# Side-chain variation in a nanobody designed against Enhancer of rudimentary

The starting design is a 116-residue nanobody (VHH) modelled against helices and an adjoining loop of Enhancer of rudimentary (erh) from Anaeramoeba flamelloides. All structures and changes in binding described here are computed, and none has been checked by experiment.

Target sequence: MSKREKHTILLLQISENRSSRTYYDYPTVTAAMNGICSIFEQKLREHTKNRNVEYDTEDINYFLDNITDISCLVLDFETNQYSPRSRNWIKERLKKHLIKISRRNENY

Starting design: QLQLVESGGGLVQAGGSMRLSCAASGSIAFKIYGWHRQAPGKQRELVAAILQGVTEYDDSVKGRFTISRDNTKNTVYLQMNSLKVEDTAVYYCARLAVRRKKPDYWGQGTQVTVSS

Structure prediction before any mutation:
Amino acid sequence: MSKREKHTILLLQISENRSSRTYYDYPTVTAAMNGICSIFEQKLREHTKNRNVEYDTEDINYFLDNITDISCLVLDFETNQYSPRSRNWIKERLKKHLIKISRRNENY
Amino acid sequence: QLQLVESGGGLVQAGGSMRLSCAASGSIAFKIYGWHRQAPGKQRELVAAILQGVTEYDDSVKGRFTISRDNTKNTVYLQMNSLKVEDTAVYYCARLAVRRKKPDYWGQGTQVTVSS
């Protein structure tokens, strides 16, 4: 098994309404972090009605803290089982991800 | 707007140590700060970055350099140990944007020269 293939299931309840429960399926933890950023950006576009939204790291952190429930399940290669990860784990991992994407100088 | 002022650069012998400081004119809490360097004829490269307690380092400096911050002084530091001639560069402090089109903020740079 490749250690870079850490399948990740994001579990999300965006609002207090239980019908807002959903999940997203990602091939890696990195893809899941990109997915969180995309979810946040989509919510910003919906509120601003402007596709050129502006935000900084503080805004994403606020978004995460105001989600009713967020967690993920990450495949553990040693046990071949999914390990649950908390909101705080997601926030810490997202900070590493945000640093990486901020370092990119080139057009993607 | 945001002002970043680097200090602490200068001449140091190989194997020596040096600490750079970056004073920000506003709060540094929950913002991405980094140290970059540019050697003559080379592209500017990231050396280290910090977001709150999370740090990242270029492989060429891991184990030798440490980025840190003091939120009460609005200051970001780069502790450089075991310096090598190839570390010679102008070092820049920067606040880096998450969105690609949002502007970054850069200091004017401080020269670090490592002599053999």

Residues are numbered sequentially along each chain, without an antibody numbering scheme. The binder's Ile32 (CDR1) and Leu51 (CDR2) share a largely hydrophobic patch formed by target Thr57, Leu98 and Ile99, and its Val98 (CDR3) meets target Leu98 and Ile101. Charged residues flank this patch. The target's acidic Asp56 and Glu58 pair with binder Lys31, while its basic Lys95 and Lys96 lie against CDR2. From the framework, binder Leu46 reaches target Arg103.

Each step edits the best design so far, called the parent, and is compared with it.

## Step 1: K31L

With K31L, the binder is predicted to grip the target worse. In the parent, this CDR1 lysine forms salt bridges with target Asp56 and Glu58, which a neutral leucine cannot do. The variant cannot be placed reliably on the target, so lost charge pairing is only a likely cause. Lysine is retained.

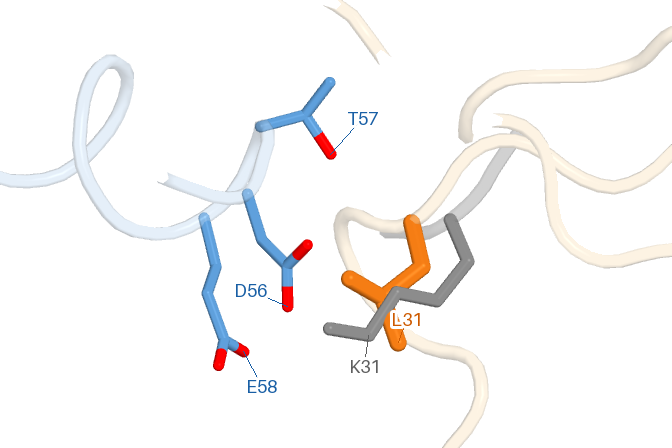
K31L beside target Asp56, Thr57 and Glu58, with the old side chain in gray, the new one in orange and target residues in blue. Throughout, dashed lines are the polar contacts of just the one model drawn; the text counts only contacts that most of the models share.

## Step 2: F30N

Carrying F30N, the nanobody is expected to bind much like the parent, which stays in place. The smaller CDR1 residue gives up contact with target Asn61 but keeps the backbone hydrogen bond to Thr57 and still touches Glu58. The aromatic ring therefore appears dispensable.

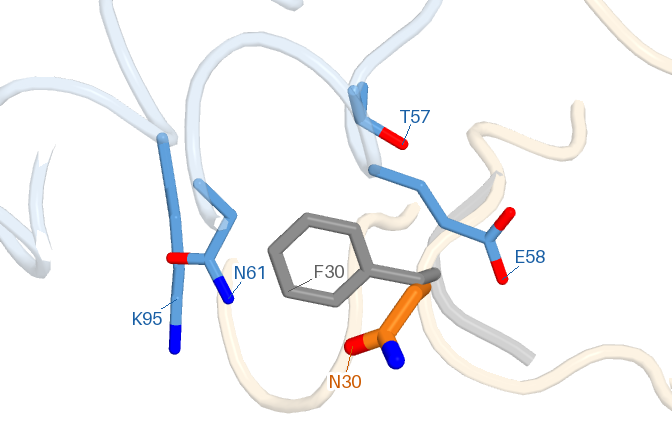
F30N with target Thr57, Glu58, Asn61 and Lys95.

## Step 3: F30Y+I32L

With F30Y+I32L, computed binding comes out far weaker than for the parent, and both edits are dropped. Binder Phe30 had met target Thr57, Glu58 and Asn61, and Ile32 the hydrophobic patch, but no dependable model shows what replaces these contacts. Leucine branches differently from isoleucine and may fit the patch poorly, although neither edit is tested alone.

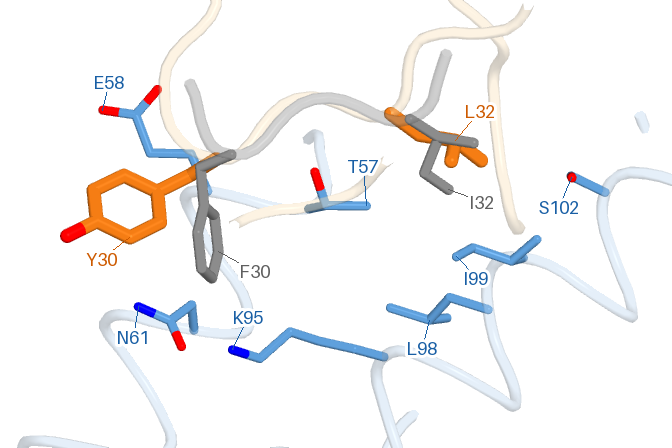
F30Y+I32L with target residues including Thr57, Asn61, Leu98 and Ile99.

## Step 4: I50M

Variant I50M is predicted to preserve affinity. Isoleucine and methionine at this CDR2 position both merely graze target Ile99, so exchanging one hydrophobic chain for the other probably alters little of the interface. The parent stands.

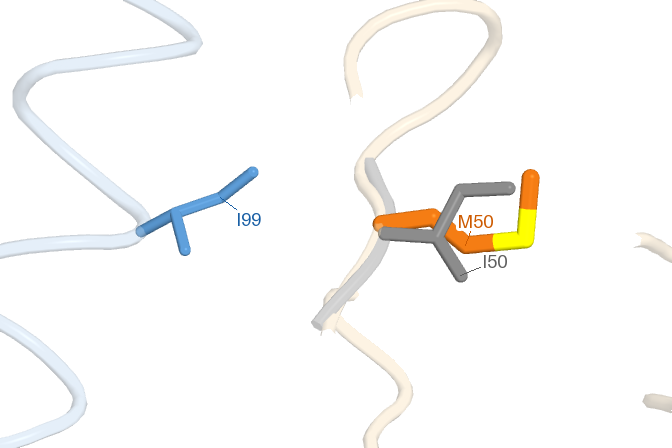
I50M beside target Ile99.

## Step 5: K102R

K102R has no appreciable effect on modelled binding and is not kept. The CDR3 lysine brushes target Tyr55, and the arginine brushes target Asn105 instead. Although binder Glu56 gains a contact with target Lys96, the edit itself conserves charge at a peripheral site, which may explain the tolerance.

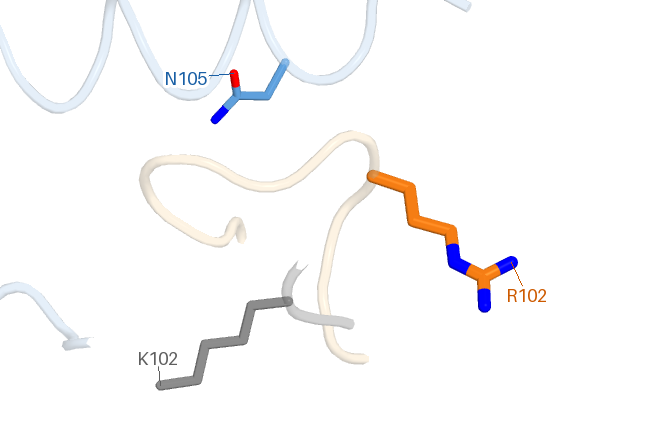
K102R near target Asn105, with the old binder laid onto the new pose.

## Step 6: I32M

With I32M, the binder's predicted grip is far worse. Isoleucine rests against target Thr57, Leu98 and Ile99, whereas the methionine variant has no trustworthy bound arrangement. Hydrophobicity alone seems insufficient here, and the patch may need the compact, β-branched shape of isoleucine, which is retained.

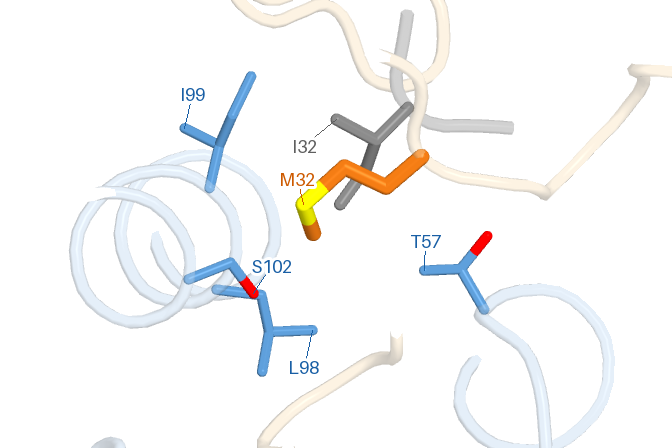
I32M with target Thr57, Leu98, Ile99 and Ser102.

## Step 7: E56D

Carrying E56D, the design is expected to bind no differently from the parent. The shorter CDR2 acid keeps its contact with target Ile99 and adds salt bridges to Lys100 and Arg103, while binder His36 gains a hydrogen bond to target Glu106. These gains do not explain the flat outcome, though exposed ion pairs often repay little more than the cost of shedding water. The edit is not adopted.

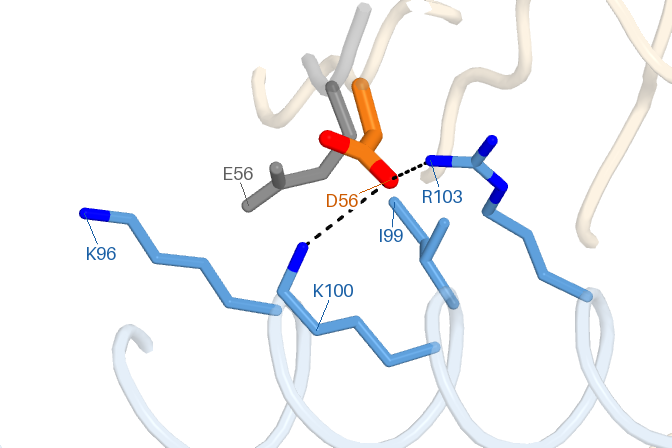
E56D with target Lys96, Ile99, Lys100 and Arg103.

## Step 8: F30V+K102R

With F30V+K102R, computed binding comes out about equal, and the parent is unchanged. Like asparagine before it, valine loses target Asn61 but preserves the Glu58 contact and the backbone hydrogen bond to Thr57. Binder Arg102 finds no lasting partner. Both observations agree with the tolerance already seen at these positions.

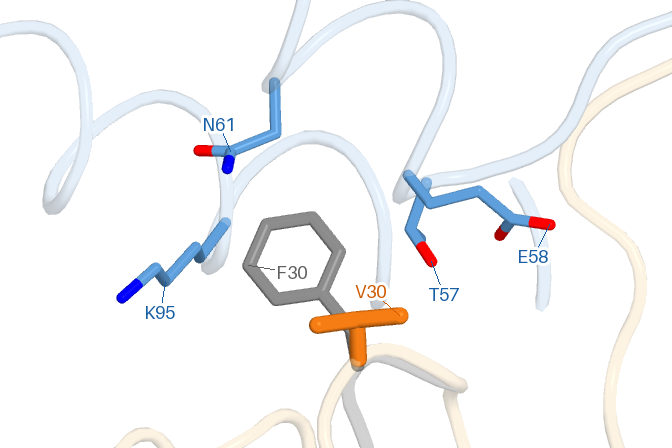
F30V with target Thr57, Glu58, Asn61 and Lys95.

## Step 9: Q52D

Variant Q52D is predicted to enhance affinity and becomes the parent. The CDR2 glutamine lies against target Lys95, and aspartate keeps that contact while adding a salt bridge. Placing a carboxylate beside this helical lysine plausibly accounts for the gain. Elsewhere, binder Arg95 now pairs with target Asp56, and binder Glu56 touches target Lys96.

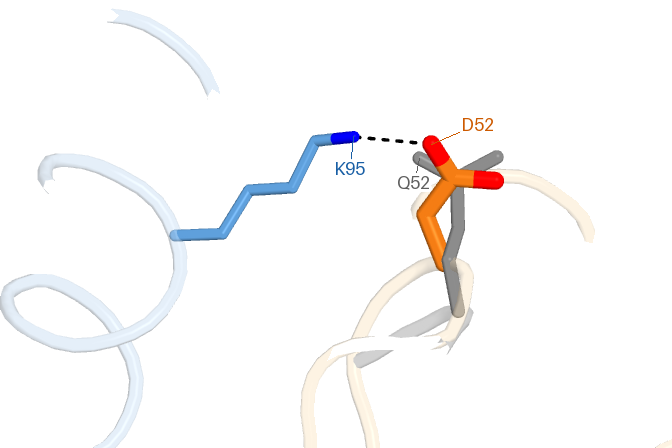
Q52D beside target Lys95.

## Step 10: V54E

V54E is strongly unfavorable for modelled binding and is discarded. Like valine, the new CDR2 glutamate contacts target Lys95 and Lys96, but it also brings negative charge close to target Glu92. Repulsion there may outweigh any attraction to the lysines. The contacts just gained by binder Arg95 and Glu56 also disappear.

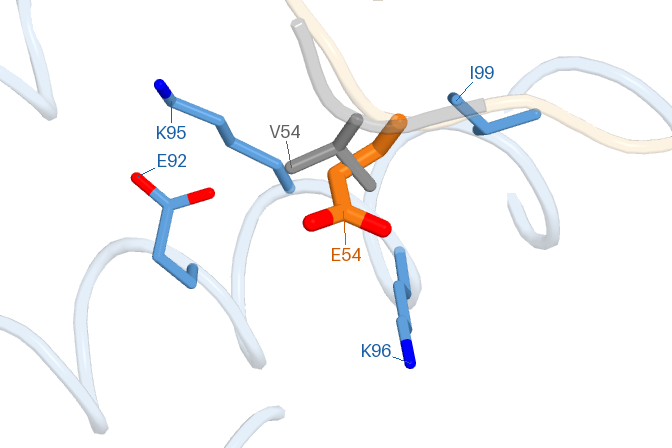
V54E with target Glu92, Lys95, Lys96 and Ile99.

## Step 11: R99S

With R99S, the binder is predicted to grip the target better, and the edit is carried forward. In the current parent, this CDR3 arginine forms a salt bridge with target Glu41 and both touches and hydrogen-bonds to Tyr55. Serine only rests against Tyr55, so its own contacts do not explain the improvement. A smaller residue may let the loop settle, since binder Val98 now reaches target Asp56 and binder Lys102 meets target Tyr55.

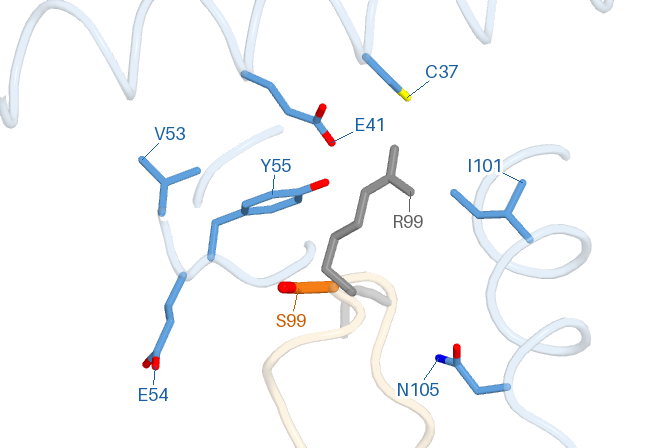
R99S with target residues including Glu41, Val53, Glu54 and Tyr55.

## Step 12: D52K

Carrying D52K, the design is expected to be a far weaker binder than the parent. The salt bridge to target Lys95 gives way to neighboring positive charges, which probably repel. The binder shifts, and despite some new CDR3 contacts, its Phe30, Lys31 and Leu51 lose interactions with target Asn61, Glu58 and Leu98, respectively. Aspartate stays.

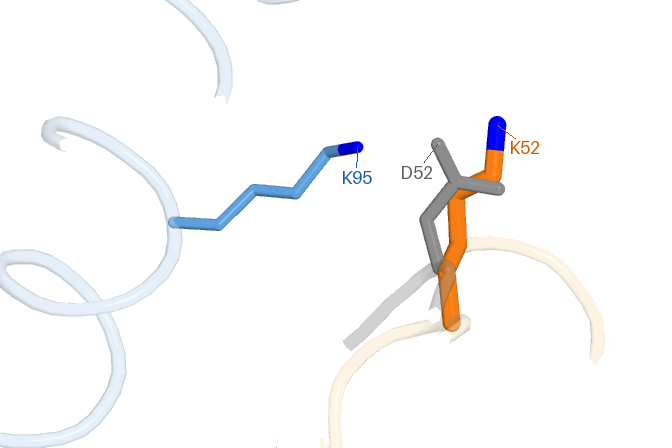
D52K beside target Lys95.

## Step 13: A97R+D104N

With A97R+D104N, computed binding comes out stronger, and both CDR3 edits enter the parent. Alanine only skims target Ser102 and Asn105, whereas arginine makes a salt bridge with target Asp56 and a backbone hydrogen bond to Asn105. Binder Asp104 had no stable contact, and its neutral replacement lightly touches target Glu106.

Both edits make the loop more positive near target acids, which may outweigh the loss of the salt bridge between binder Lys31 and target Glu58. Neither edit is isolated, so the credit belongs to the pair.

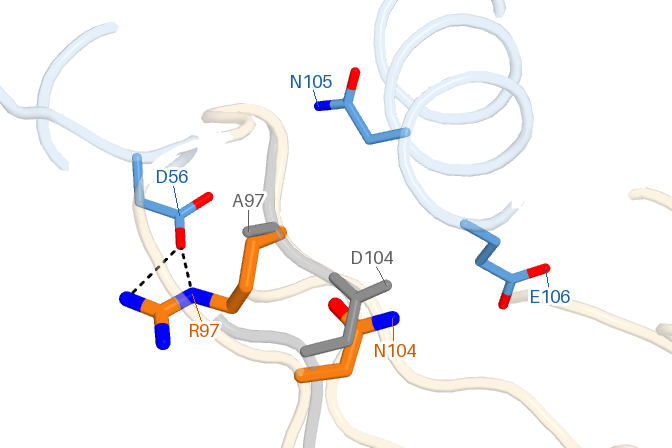
A97R+D104N with target Asp56, Asn105 and Glu106.

## Step 14: D52Y

Variant D52Y is predicted to lower affinity sharply and is set aside. Tyrosine hardly reaches target Lys95 and cannot replace the aspartate's salt bridge, and binder Lys31 also loses contact with target Glu58. Together with the glutamine and lysine variants, this suggests that the site prefers a small acid.

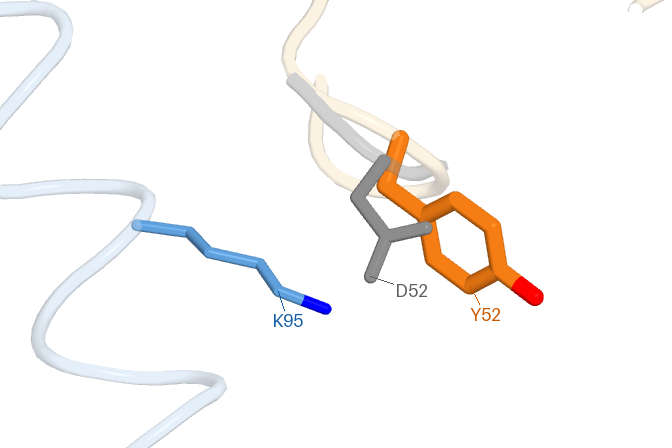
D52Y beside target Lys95.

## Step 15: S99T+N104D

S99T+N104D is unfavorable for modelled binding, so the parent remains. Binder Ser99 by now hydrogen-bonds to target Glu54; threonine instead leans on Glu54 and Tyr55 and makes a backbone hydrogen bond to Asn105. The restored aspartate loses the light contact with target Glu106.

Binder Lys31 recovers its salt bridges, but binder Arg95 and Arg97 lose theirs to target Asp56. This rearrangement may underlie the decline, which cannot be assigned to either edit alone.

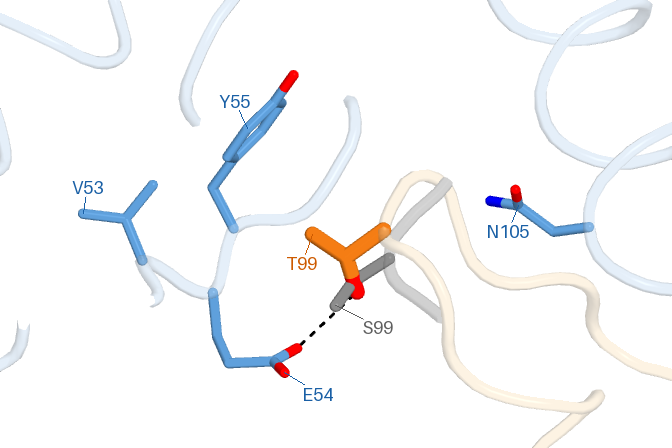
S99T with target Val53, Glu54, Tyr55 and Asn105.

## Step 16: L51T

With L51T, the predicted grip on the target is far worse. Threonine still contacts target Thr57, Lys95 and Ile99 but no longer reaches Leu98, so the shorter, more polar chain probably leaves the hydrophobic patch underfilled. CDR1 contacts also rearrange, and binder Arg95 loses its salt bridge to target Asp56. Leucine is kept.

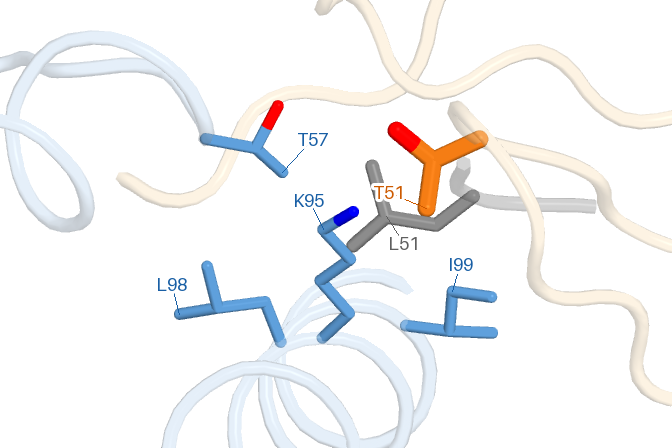
L51T with target Thr57, Lys95, Leu98 and Ile99.

## Step 17: I32F+R97V

Carrying I32F+R97V, the nanobody is expected to bind far more weakly than the parent, and the pair is rejected. Its position on the target is too uncertain for contacts to be read. Phenylalanine may be too bulky for the isoleucine's place on the patch, and valine cannot reproduce the arginine's salt bridge to target Asp56. Either or both could be responsible.

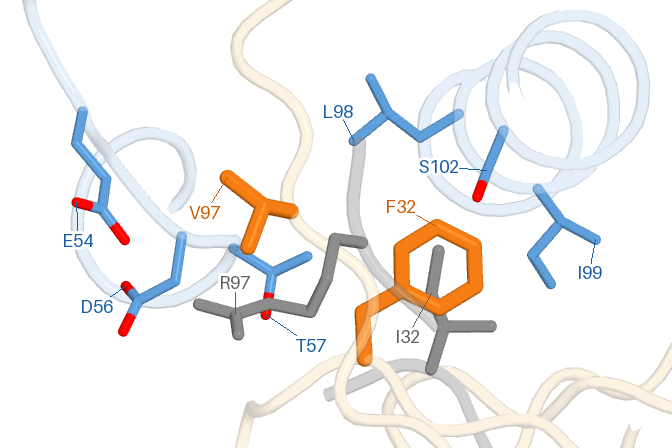
I32F+R97V with target residues including Asp56, Thr57, Leu98 and Ile99.

## Step 18: I32P+D58T

With I32P+D58T, computed binding comes out far weaker, and the parent is retained. Proline keeps the contact with target Thr57 but loses Leu98 and Ile99, while binder position 58, in CDR2, has no persistent partner before or after. Binder Arg97 also loses its salt bridge to target Asp56, and binder Val98 parts from target Leu98. The contacts point toward the proline, although an effect of D58T cannot be excluded.

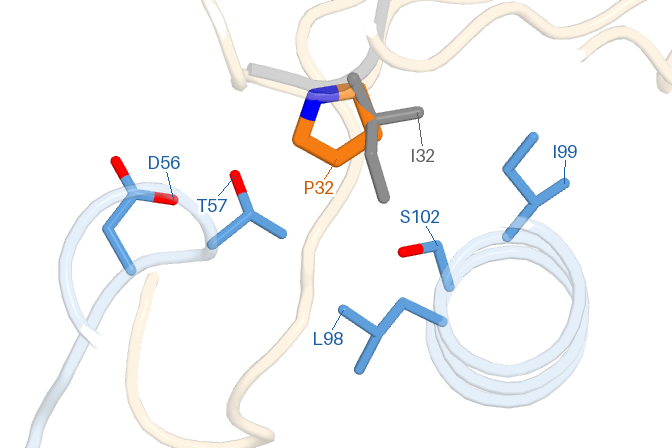
I32P with target Asp56, Thr57, Leu98, Ile99 and Ser102.

## The resulting design: Q52D+A97R+R99S+D104N

The best design of the series is the parent established in step 13, which is predicted to bind far better than the starting design and has a confidently modelled interface.

Final sequence: QLQLVESGGGLVQAGGSMRLSCAASGSIAFKIYGWHRQAPGKQRELVAAILDGVTEYDDSVKGRFTISRDNTKNTVYLQMNSLKVEDTAVYYCARLRVSRKKPNYWGQGTQVTVSS

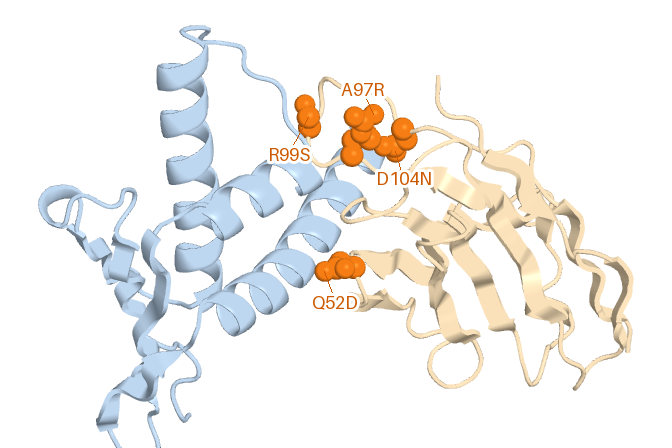
The whole final complex, with the target in pale blue, the binder in pale orange and the side chains of Q52D+A97R+R99S+D104N as orange spheres.

## What the target wants from a binder

The predictions favor closely fitted aliphatic side chains on the patch formed by target Thr57, Leu98 and Ile99, namely isoleucine at binder position 32 and leucine at 51. Beside them, they favor aspartate at binder position 52 to pair with target Lys95, and valine over glutamate at binder position 54.

Along the target's acidic stretch, the favored CDR3 is basic, with a small serine at position 99. In the final model, binder Arg95 pairs with target Asp56 and Glu58, binder Arg97 with target Asp56, and binder Lys101 with target Glu54, to which the serine also hydrogen-bonds. Binder Arg97 and Asn104 are supported only as a pair. Binder positions 30, 50, 56 and 102 accept certain replacements without predicted gain.

The predictions argue against reshaping binder Ile32, shortening Leu51 to a polar residue and, at least in the starting design, replacing Lys31 with leucine. They also disfavor lysine or tyrosine opposite target Lys95 and an acid near target Glu92. Added salt bridges do not always improve computed binding, so a charge is best judged against all of its neighbors, with the hydrophobic contacts left intact.